Designing a nanobody against a secreted protein from Mycobacteriaceae

The target is a secreted protein from Mycobacteriaceae, or possibly one domain of it: MALALASPAHAGPPSYGSNGVFNVSTNPRPGWTTASIEPGRYRVDQAPSMFPYQSAPGFWYRCHNFPCSPSYPGNLIASGGAIRDVPTFVDILPSDVAVALHNVTLTVAH

The starting nanobody, numbered sequentially like the target: QVQLQESGGGLVQAGGSLRLSCAASGSIVSFAAMGWYRQAPGKQREFVAISLRDTKDYAGSVKGRFTISRDNAKNTVYLQMNSLEPEDTAVYYCNVNLDFKEYWGQGTQVTVSA

Predicted complex (target, then binder):
């Protein structure tokens, strides 16, 4: 029963992060070994830190192929990050293949 | 593997300006997160500025005074520091994040006299 993230005590919107590469899936299923994220609009927040003024803003990459990394720039669609004092958002499209997250949390936005 | 070399530090009077440079070699870093941190005597290293491809952010204490820019053809990131204050005195370090691995330069000293 650890296959699907069961967050039954939460009332908040779904969120992803704060680090890793997520495959973009329009129909994620429990039991997948690769972390998945649904297409949609997400608010980007800096991941929590004990010493937030010492941490760089977190950042993300959207990719149309694996590996999802700046070492493979032909696979990148876009990049962005958390910006202090300014809400930022990312739109993950059904045509995206992957999203890489570094010290950010993506929370579904409406 | 990425190697970083900072330059451009020095002694300047309050209100003055300096431009720091950080040249990266080894790997192509054109889409990597590149940024600047600083460490003053007796303090922990703190974030100053970051540049992604088209996105920049700054620590609140330097916003409006410092500008980060990059020249991807030269694998180089810059920090233009204006309206310097004695509190900006620190060793400034360049940082690159590539594939969840961080690379650091050796630092360049900036000293702002009253």
């Amino acid at each position: 029963m650890a296959l699907a993230l069961a967050s039954p005590a939460h009332a908040g919107p779904p969120s992803y992060g704060s680090n890793g590469v997520f495959n973009v899936s329009t129909n994620p299923r429990p039991g997948w070994t690769t972390a998945s994220i649904e297409p949609g609009r997400y608010r980007v927040d800096q991941a929590p830190s004990m010493f937030p003024y010492q941490s760089a803003p977190g950042f993300w990459y959207r990719c149309h192929n694996f590996p999802c990394s700046p070492s493979y720039p032909g696979n990148l669609i876009a990049s962005g990050g958390a910006i202090r004092d300014v809400p930022t958002f990312v739109d993950i499209l059904p045509s995206d293949v992957a999203v890489a997250l570094h010290n950010v949390t993506l929370t579904v936005a409406h | 593997q990425v190697q970083l070399q900072e330059s451009g530090g020095g002694l300047v009077q309050a209100g003055g300006s300096l431009r720091l440079s950080c040249a990266a070699s080894g790997s192509i870093v054109s889409f990597a997160a590149m940024g600047w941190y600083r460490q003053a005597p007796g303090k922990q290293r703190e974030f100053v500025a970051i540049s992604l491809r088209d996105t920049k952010d700054y620590a609140g204490s330097v916003k409006g005074r410092f500008t980060i820019s990059r020249d991807n053809a030269k694998n180089t990131v810059y920090l233009q520091m204006n309206s310097l204050e004695p509190e900006d005195t620190a060793v400034y370090y360049c940082n690159v994040n590539l594939d969840f691995k961080e690379y650091w330069g050796q630092g360049t000293q900036v000293t702002v006299s009253a």

All structures and binding outcomes here are model predictions, and experiments might show something different.

The first variant changes D to E at position 57, in the binder's CDR2. D57 rests against the target's P57 and I83 and hydrogen bonds to the backbone of R84. The binder with E57 is predicted to outbind the starting design, and the mutation is kept. Glutamate still touches P57 and I83 but gives up the bond to R84, while binder D54 gains a hydrogen bond to target S79. The longer side chain may let the loop settle more favorably.

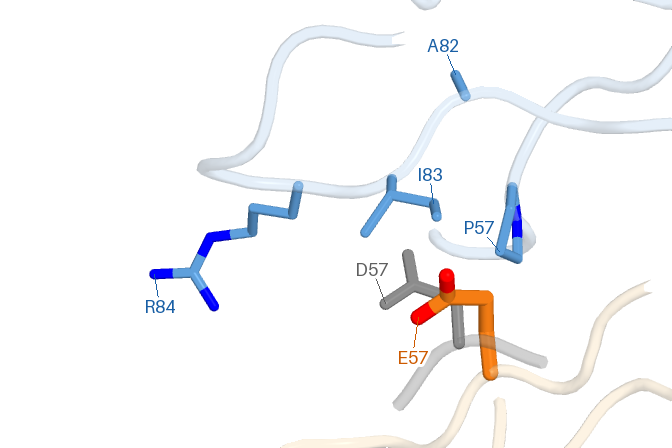
D to E at position 57 near target P57, I83 and R84, with the old side chain gray, the new one orange and target residues blue. Only one of the repeated predictions is pictured each time, with dashes for its possible hydrogen bonds; only those that persist from model to model count as bonds in the text.

Next is L to Q at position 98, in CDR3, where the leucine lies against target P70. Per the model, this probably impairs recognition of the target, so L98 stays. The variant has no reliable docked position from which to read contacts. A polar amide may be a poorer partner than leucine for the nonpolar proline ring.

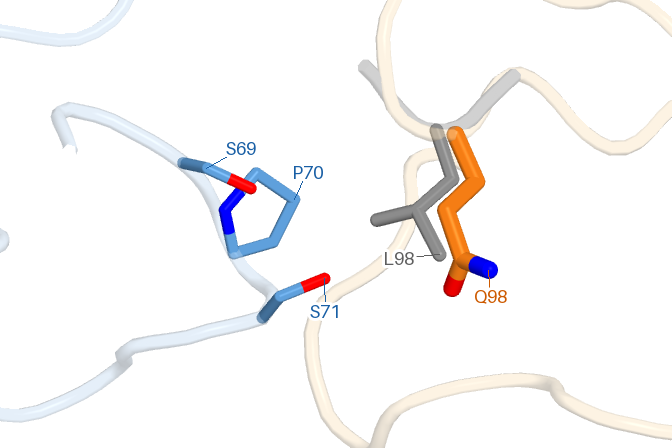
L to Q at position 98, with target S69, P70 and S71.

One residue earlier comes N to L at position 97. In the best design so far, this asparagine touches target F59. The predicted outcome is a less stable complex, and the mutation is dropped. Here too the binding arrangement is uncertain. Leucine might seem a natural neighbor for an aromatic ring, but the site may depend on the shape or polarity of asparagine.

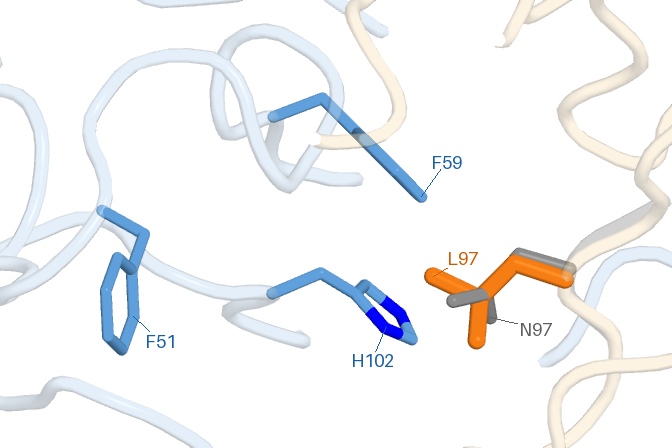
N to L at position 97, with target F51, F59 and H102.

Back in CDR2, a variant changes D to S at position 54. The aspartate sits against target S79 and hydrogen bonds with it through both backbone and side-chain atoms. Think of this as a predicted downgrade to binding, so D54 remains. Serine retains only a bond to the S79 backbone, and binder E46 picks up a contact with target Q54. The shorter, uncharged side chain probably holds this edge of the strand less well.

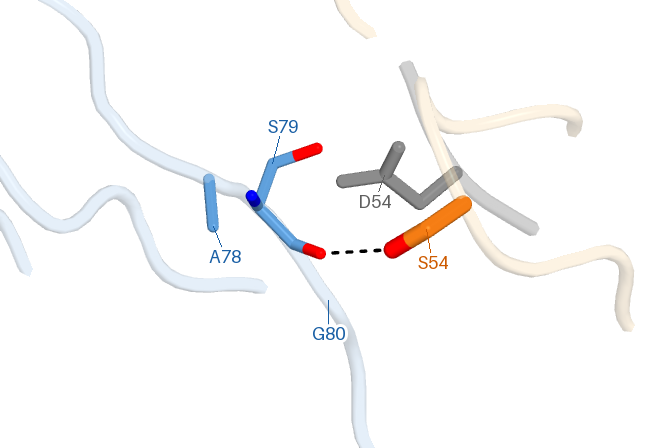
D to S at position 54, with target A78, S79 and G80.

Now consider D to P at position 99, whose aspartate hydrogen bonds from CDR3 to target S69. The thing to know about this mutation is that it greatly weakens the modelled interaction, and it is discarded. The model cannot place the variant with confidence. Proline removes the carboxylate and also restricts the backbone, and either effect could unsettle the loop.

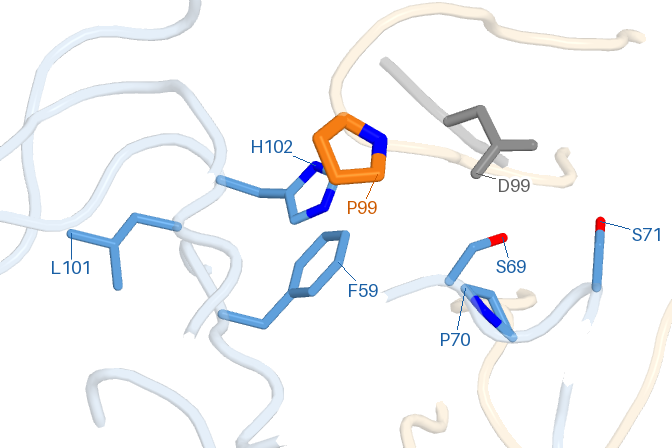
D to P at position 99, with the variant overlaid on the earlier design's pose near target S69, P70 and H102.

The next mutation is T to Y at position 55, in CDR2, where the threonine touches target G80. The result is predicted to be a far better binder than the best design so far, and Y55 is carried forward. Tyrosine covers both G80 and G81 and hydrogen bonds to the backbone of A82. Glycines leave a strand's backbone exposed, which likely gives a flat ring a good surface to lie on. The neighbors adjust too: binder L52 trades target G80 for Y61, I50 reaches F59, F47 forms a backbone bond with Q54, and R53 loses one to S79.

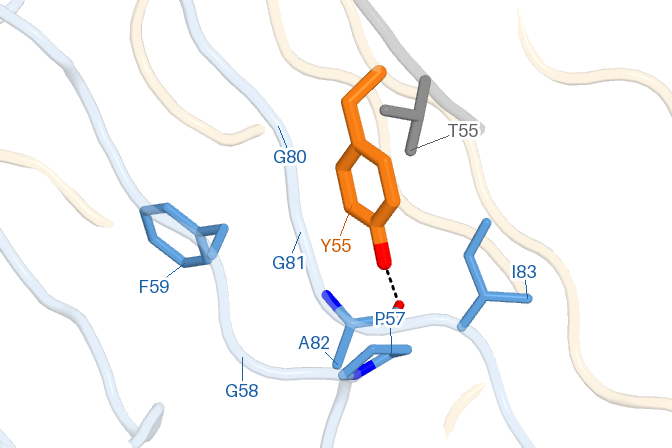
T to Y at position 55, with target G80, G81 and A82.

In CDR1, a variant changes A to P at position 33. The alanine touches target F59, and its backbone hydrogen bonds to Y61. The binder with P33 is predicted to underperform the best design so far by a wide margin, so alanine stays. Proline touches both aromatic residues, but the hydrogen bond disappears, plausibly because proline has no backbone NH to donate. Binder I50, L52 and D54 each lose a contact as well, and a new bond from R53 to the target's L76 backbone evidently does not compensate.

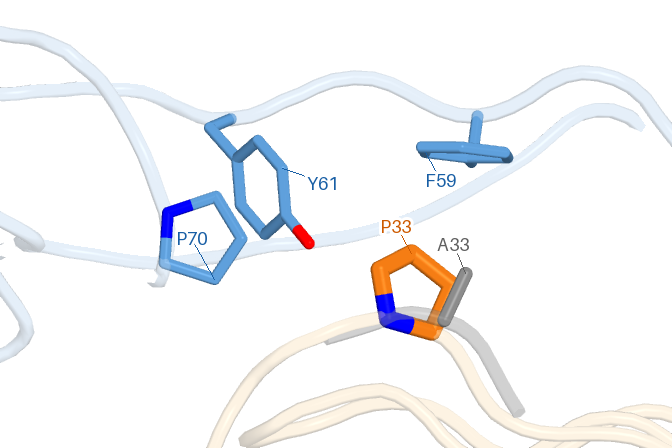
A to P at position 33, with target F59, Y61 and P70.

Next comes F to W at position 100, in CDR3. The phenylalanine nestles among target G20, V21, L101 and H102. Per the model, tryptophan probably enhances recognition of the target, and it joins E57 and Y55 in the best design so far. It keeps those neighbors, extends to N19 and A100, and makes hydrogen bonds with N19, H102 and the L101 backbone. The site appears to have room for a larger ring, and the indole NH offers a polar group that phenylalanine lacks. Elsewhere, target Q54 loses its bond to binder F47 and meets Q44.

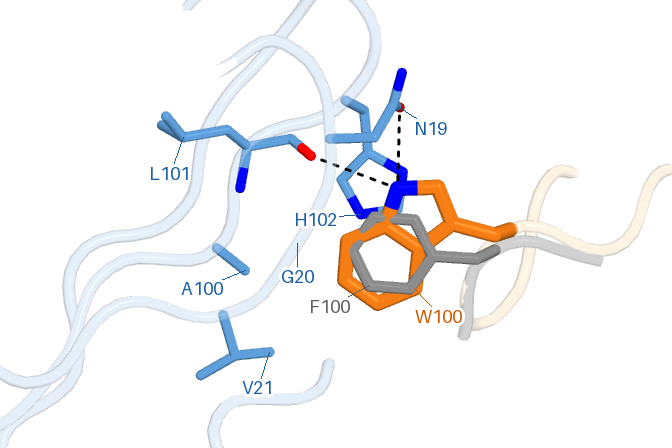
F to W at position 100, with target N19, G20, V21, A100, L101 and H102.

Another variant changes Y to V at position 55, replacing the ring that lies over target G80 and G81 and bonds to A82. The predicted outcome is a destabilized complex, so Y55 is retained. Valine makes no lasting contact with the target, and binder L52 and D54 stop resting against S79, although L98 meets P70. Valine and the original threonine are both short and branched, which suggests that this position needs the reach and flat face of tyrosine.

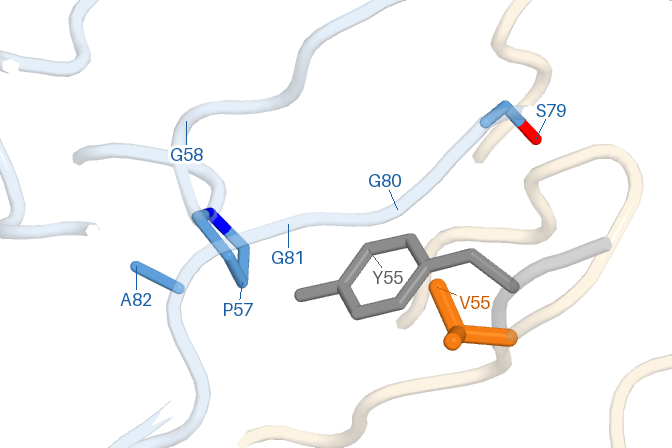
Y to V at position 55, with target S79, G80, G81 and A82.

Now take A to R at position 33, again replacing the alanine that touches target F59 and bonds to Y61 through its backbone. Think of this as a neutral mutation for predicted binding, and the best design so far is unchanged. Arginine preserves both interactions, with some contacts gained and lost elsewhere. Set beside the proline variant, this suggests that an ordinary backbone matters more here than a small side chain.

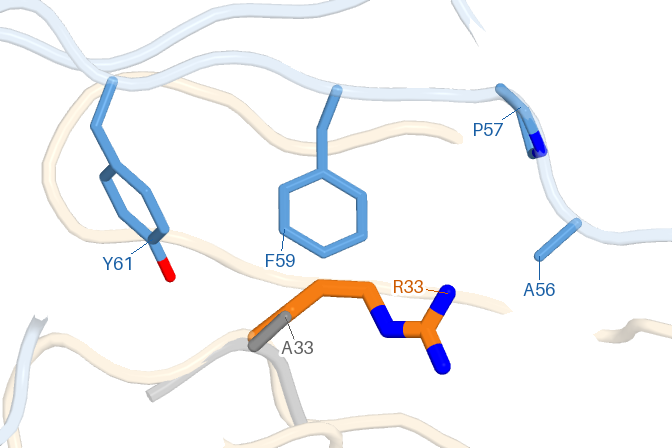
A to R at position 33, with target P57, F59 and Y61.

The following variant changes R to G at position 53, in CDR2. The arginine leans on target L76 and hydrogen bonds to the backbones of L76 and I77. The thing to know is that the predicted strength of the interaction stays about the same, and the mutation is not adopted. Glycine only grazes S79, binder D54 loses several interactions with that serine, and L98 gains a contact with P70. The contacts do not explain why these losses cost so little.

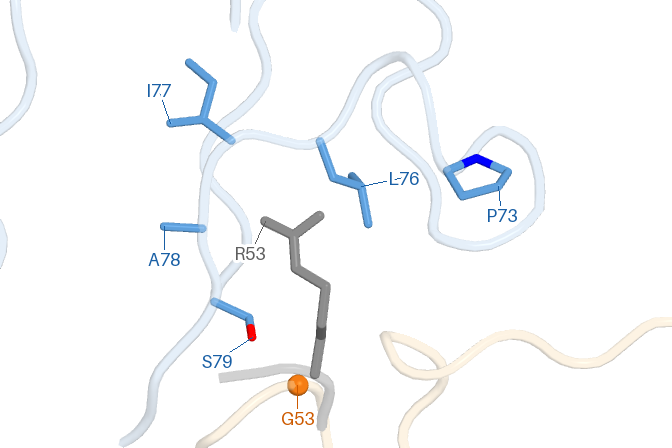
R to G at position 53, with target L76, I77 and S79.

Also in CDR2 is K to T at position 56, where the lysine has no persistent contact with the target. This variant is predicted to bind on par with the best design so far, which keeps K56. Threonine does not engage the target either, the likely reason that little changes. Binder W104 gains a contact with target Y53, while Q44 loses Q54 and E57 loses I83.

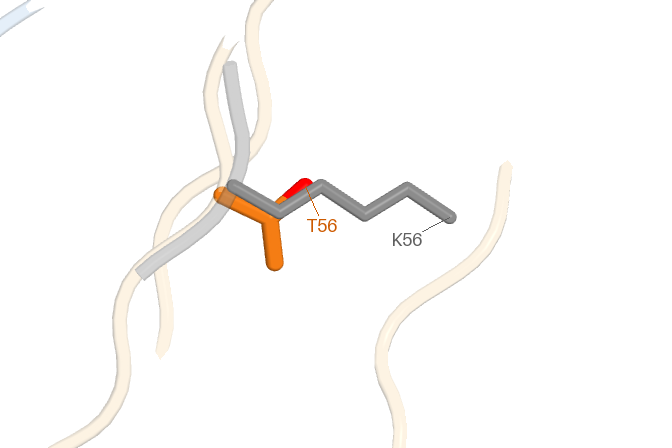
K to T at position 56, with no target residue near enough to be drawn.

Next is L to V at position 52, a CDR2 residue that touches target F59, Y61 and S79. The binder with V52 roughly matches the best design so far in predicted binding, and leucine stays. Valine still meets both aromatic rings, and its backbone bonds to S79 as binder D54 loses bonds there. Framework contacts also shift around target Y53 and Q54. A smaller aliphatic side chain seems sufficient for this spot.

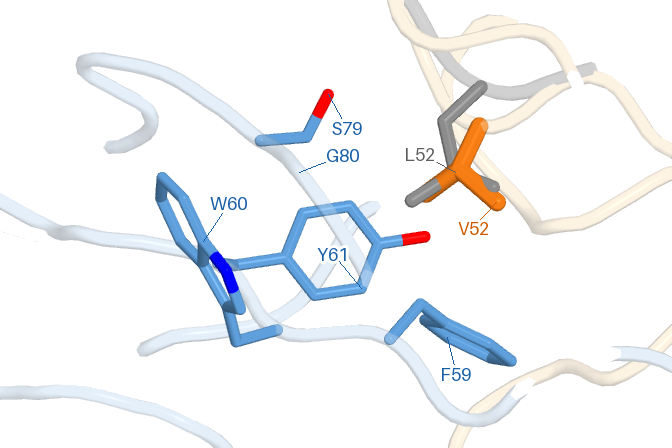
L to V at position 52, with target F59, Y61 and S79.

In CDR1, a variant changes V to Q at position 29, whose valine does not consistently touch the target. Per the model, this probably leaves recognition intact, and it is not carried forward. Glutamine also stays clear of the target, and the only loss is between binder Q44 and target Q54. The position probably lies outside the working interface.

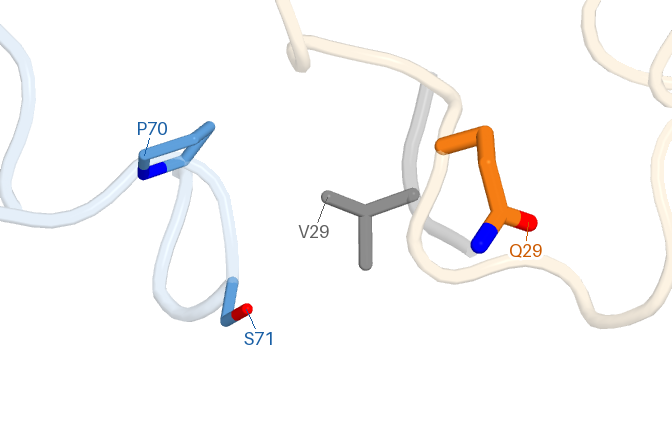
V to Q at position 29, with target P70 and S71.

Consider now L to F at position 52, replacing the leucine beside target F59, Y61 and S79. The predicted outcome is a strongly destabilized complex, so L52 stays. Phenylalanine touches F59 and G80 but not Y61 or S79. The backbone bond from binder A33 to Y61 disappears, as do bonds from D54 to S79. Since valine is tolerated, the likely problem is bulk, with the rigid ring pushing neighboring parts of the binder off their partners.

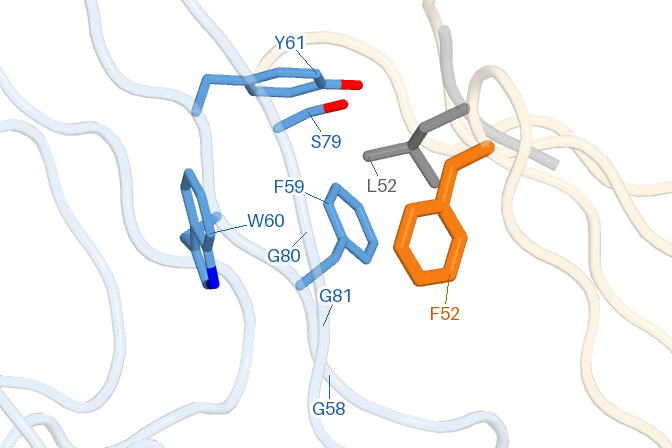
L to F at position 52, with target F59, Y61, S79 and G80.

Another variant changes N to G at position 97, removing the side chain that touches target F59. Think of this as a downgrade to predicted binding, and N97 is kept. Glycine has no sustained target contact, and binder D54 slips from S79 while L98 meets P70. With leucine also unfavorable, the position seems to prefer a compact polar side chain, perhaps partly to support the shape of CDR3.

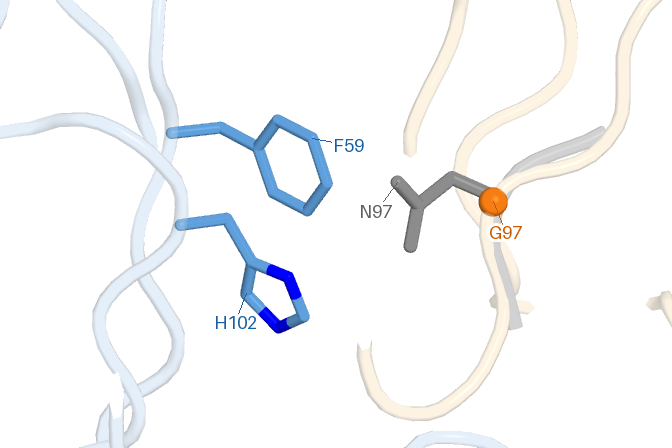
N to G at position 97, with target F59 and H102.

The best design overall combines D to E at position 57, T to Y at position 55 and F to W at position 100. It is predicted to bind far better than the starting nanobody, and its interface is modelled with confidence.

Its sequence is: QVQLQESGGGLVQAGGSLRLSCAASGSIVSFAAMGWYRQAPGKQREFVAISLRDYKEYAGSVKGRFTISRDNAKNTVYLQMNSLEPEDTAVYYCNVNLDWKEYWGQGTQVTVSA

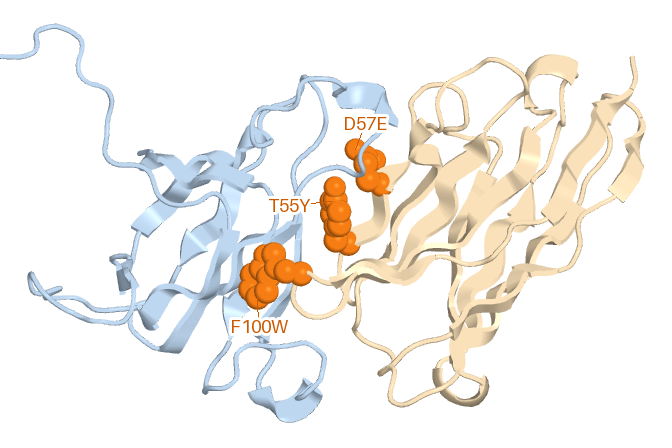
The whole final complex, with the target pale blue, the binder pale orange and the side chains that differ from the start as orange spheres.

For this target, the predictions favor large aromatic side chains that can also hydrogen bond at two binder positions: tyrosine at 55, over the target's G80 to A82, and tryptophan at 100, against N19 to V21 and A100 to H102. Around target F59 and Y61, they favor a modest aliphatic residue at binder position 52, asparagine at 97, and a backbone at 33 that can bond to Y61. They also prefer glutamate at 57 beside target P57 and I83, aspartate at 54 beside S79, aspartate at 99 beside S69, and leucine at 98. Binder F31, Y37 and F47 contribute contacts too, though no variant tests them.

The predictions argue against proline at binder positions 33 and 99, phenylalanine at 52, short branched residues at 55, serine at 54, glutamine at 98, and leucine or glycine at 97. Positions 29, 53 and 56 tolerate the substitutions tried, with no predicted gain.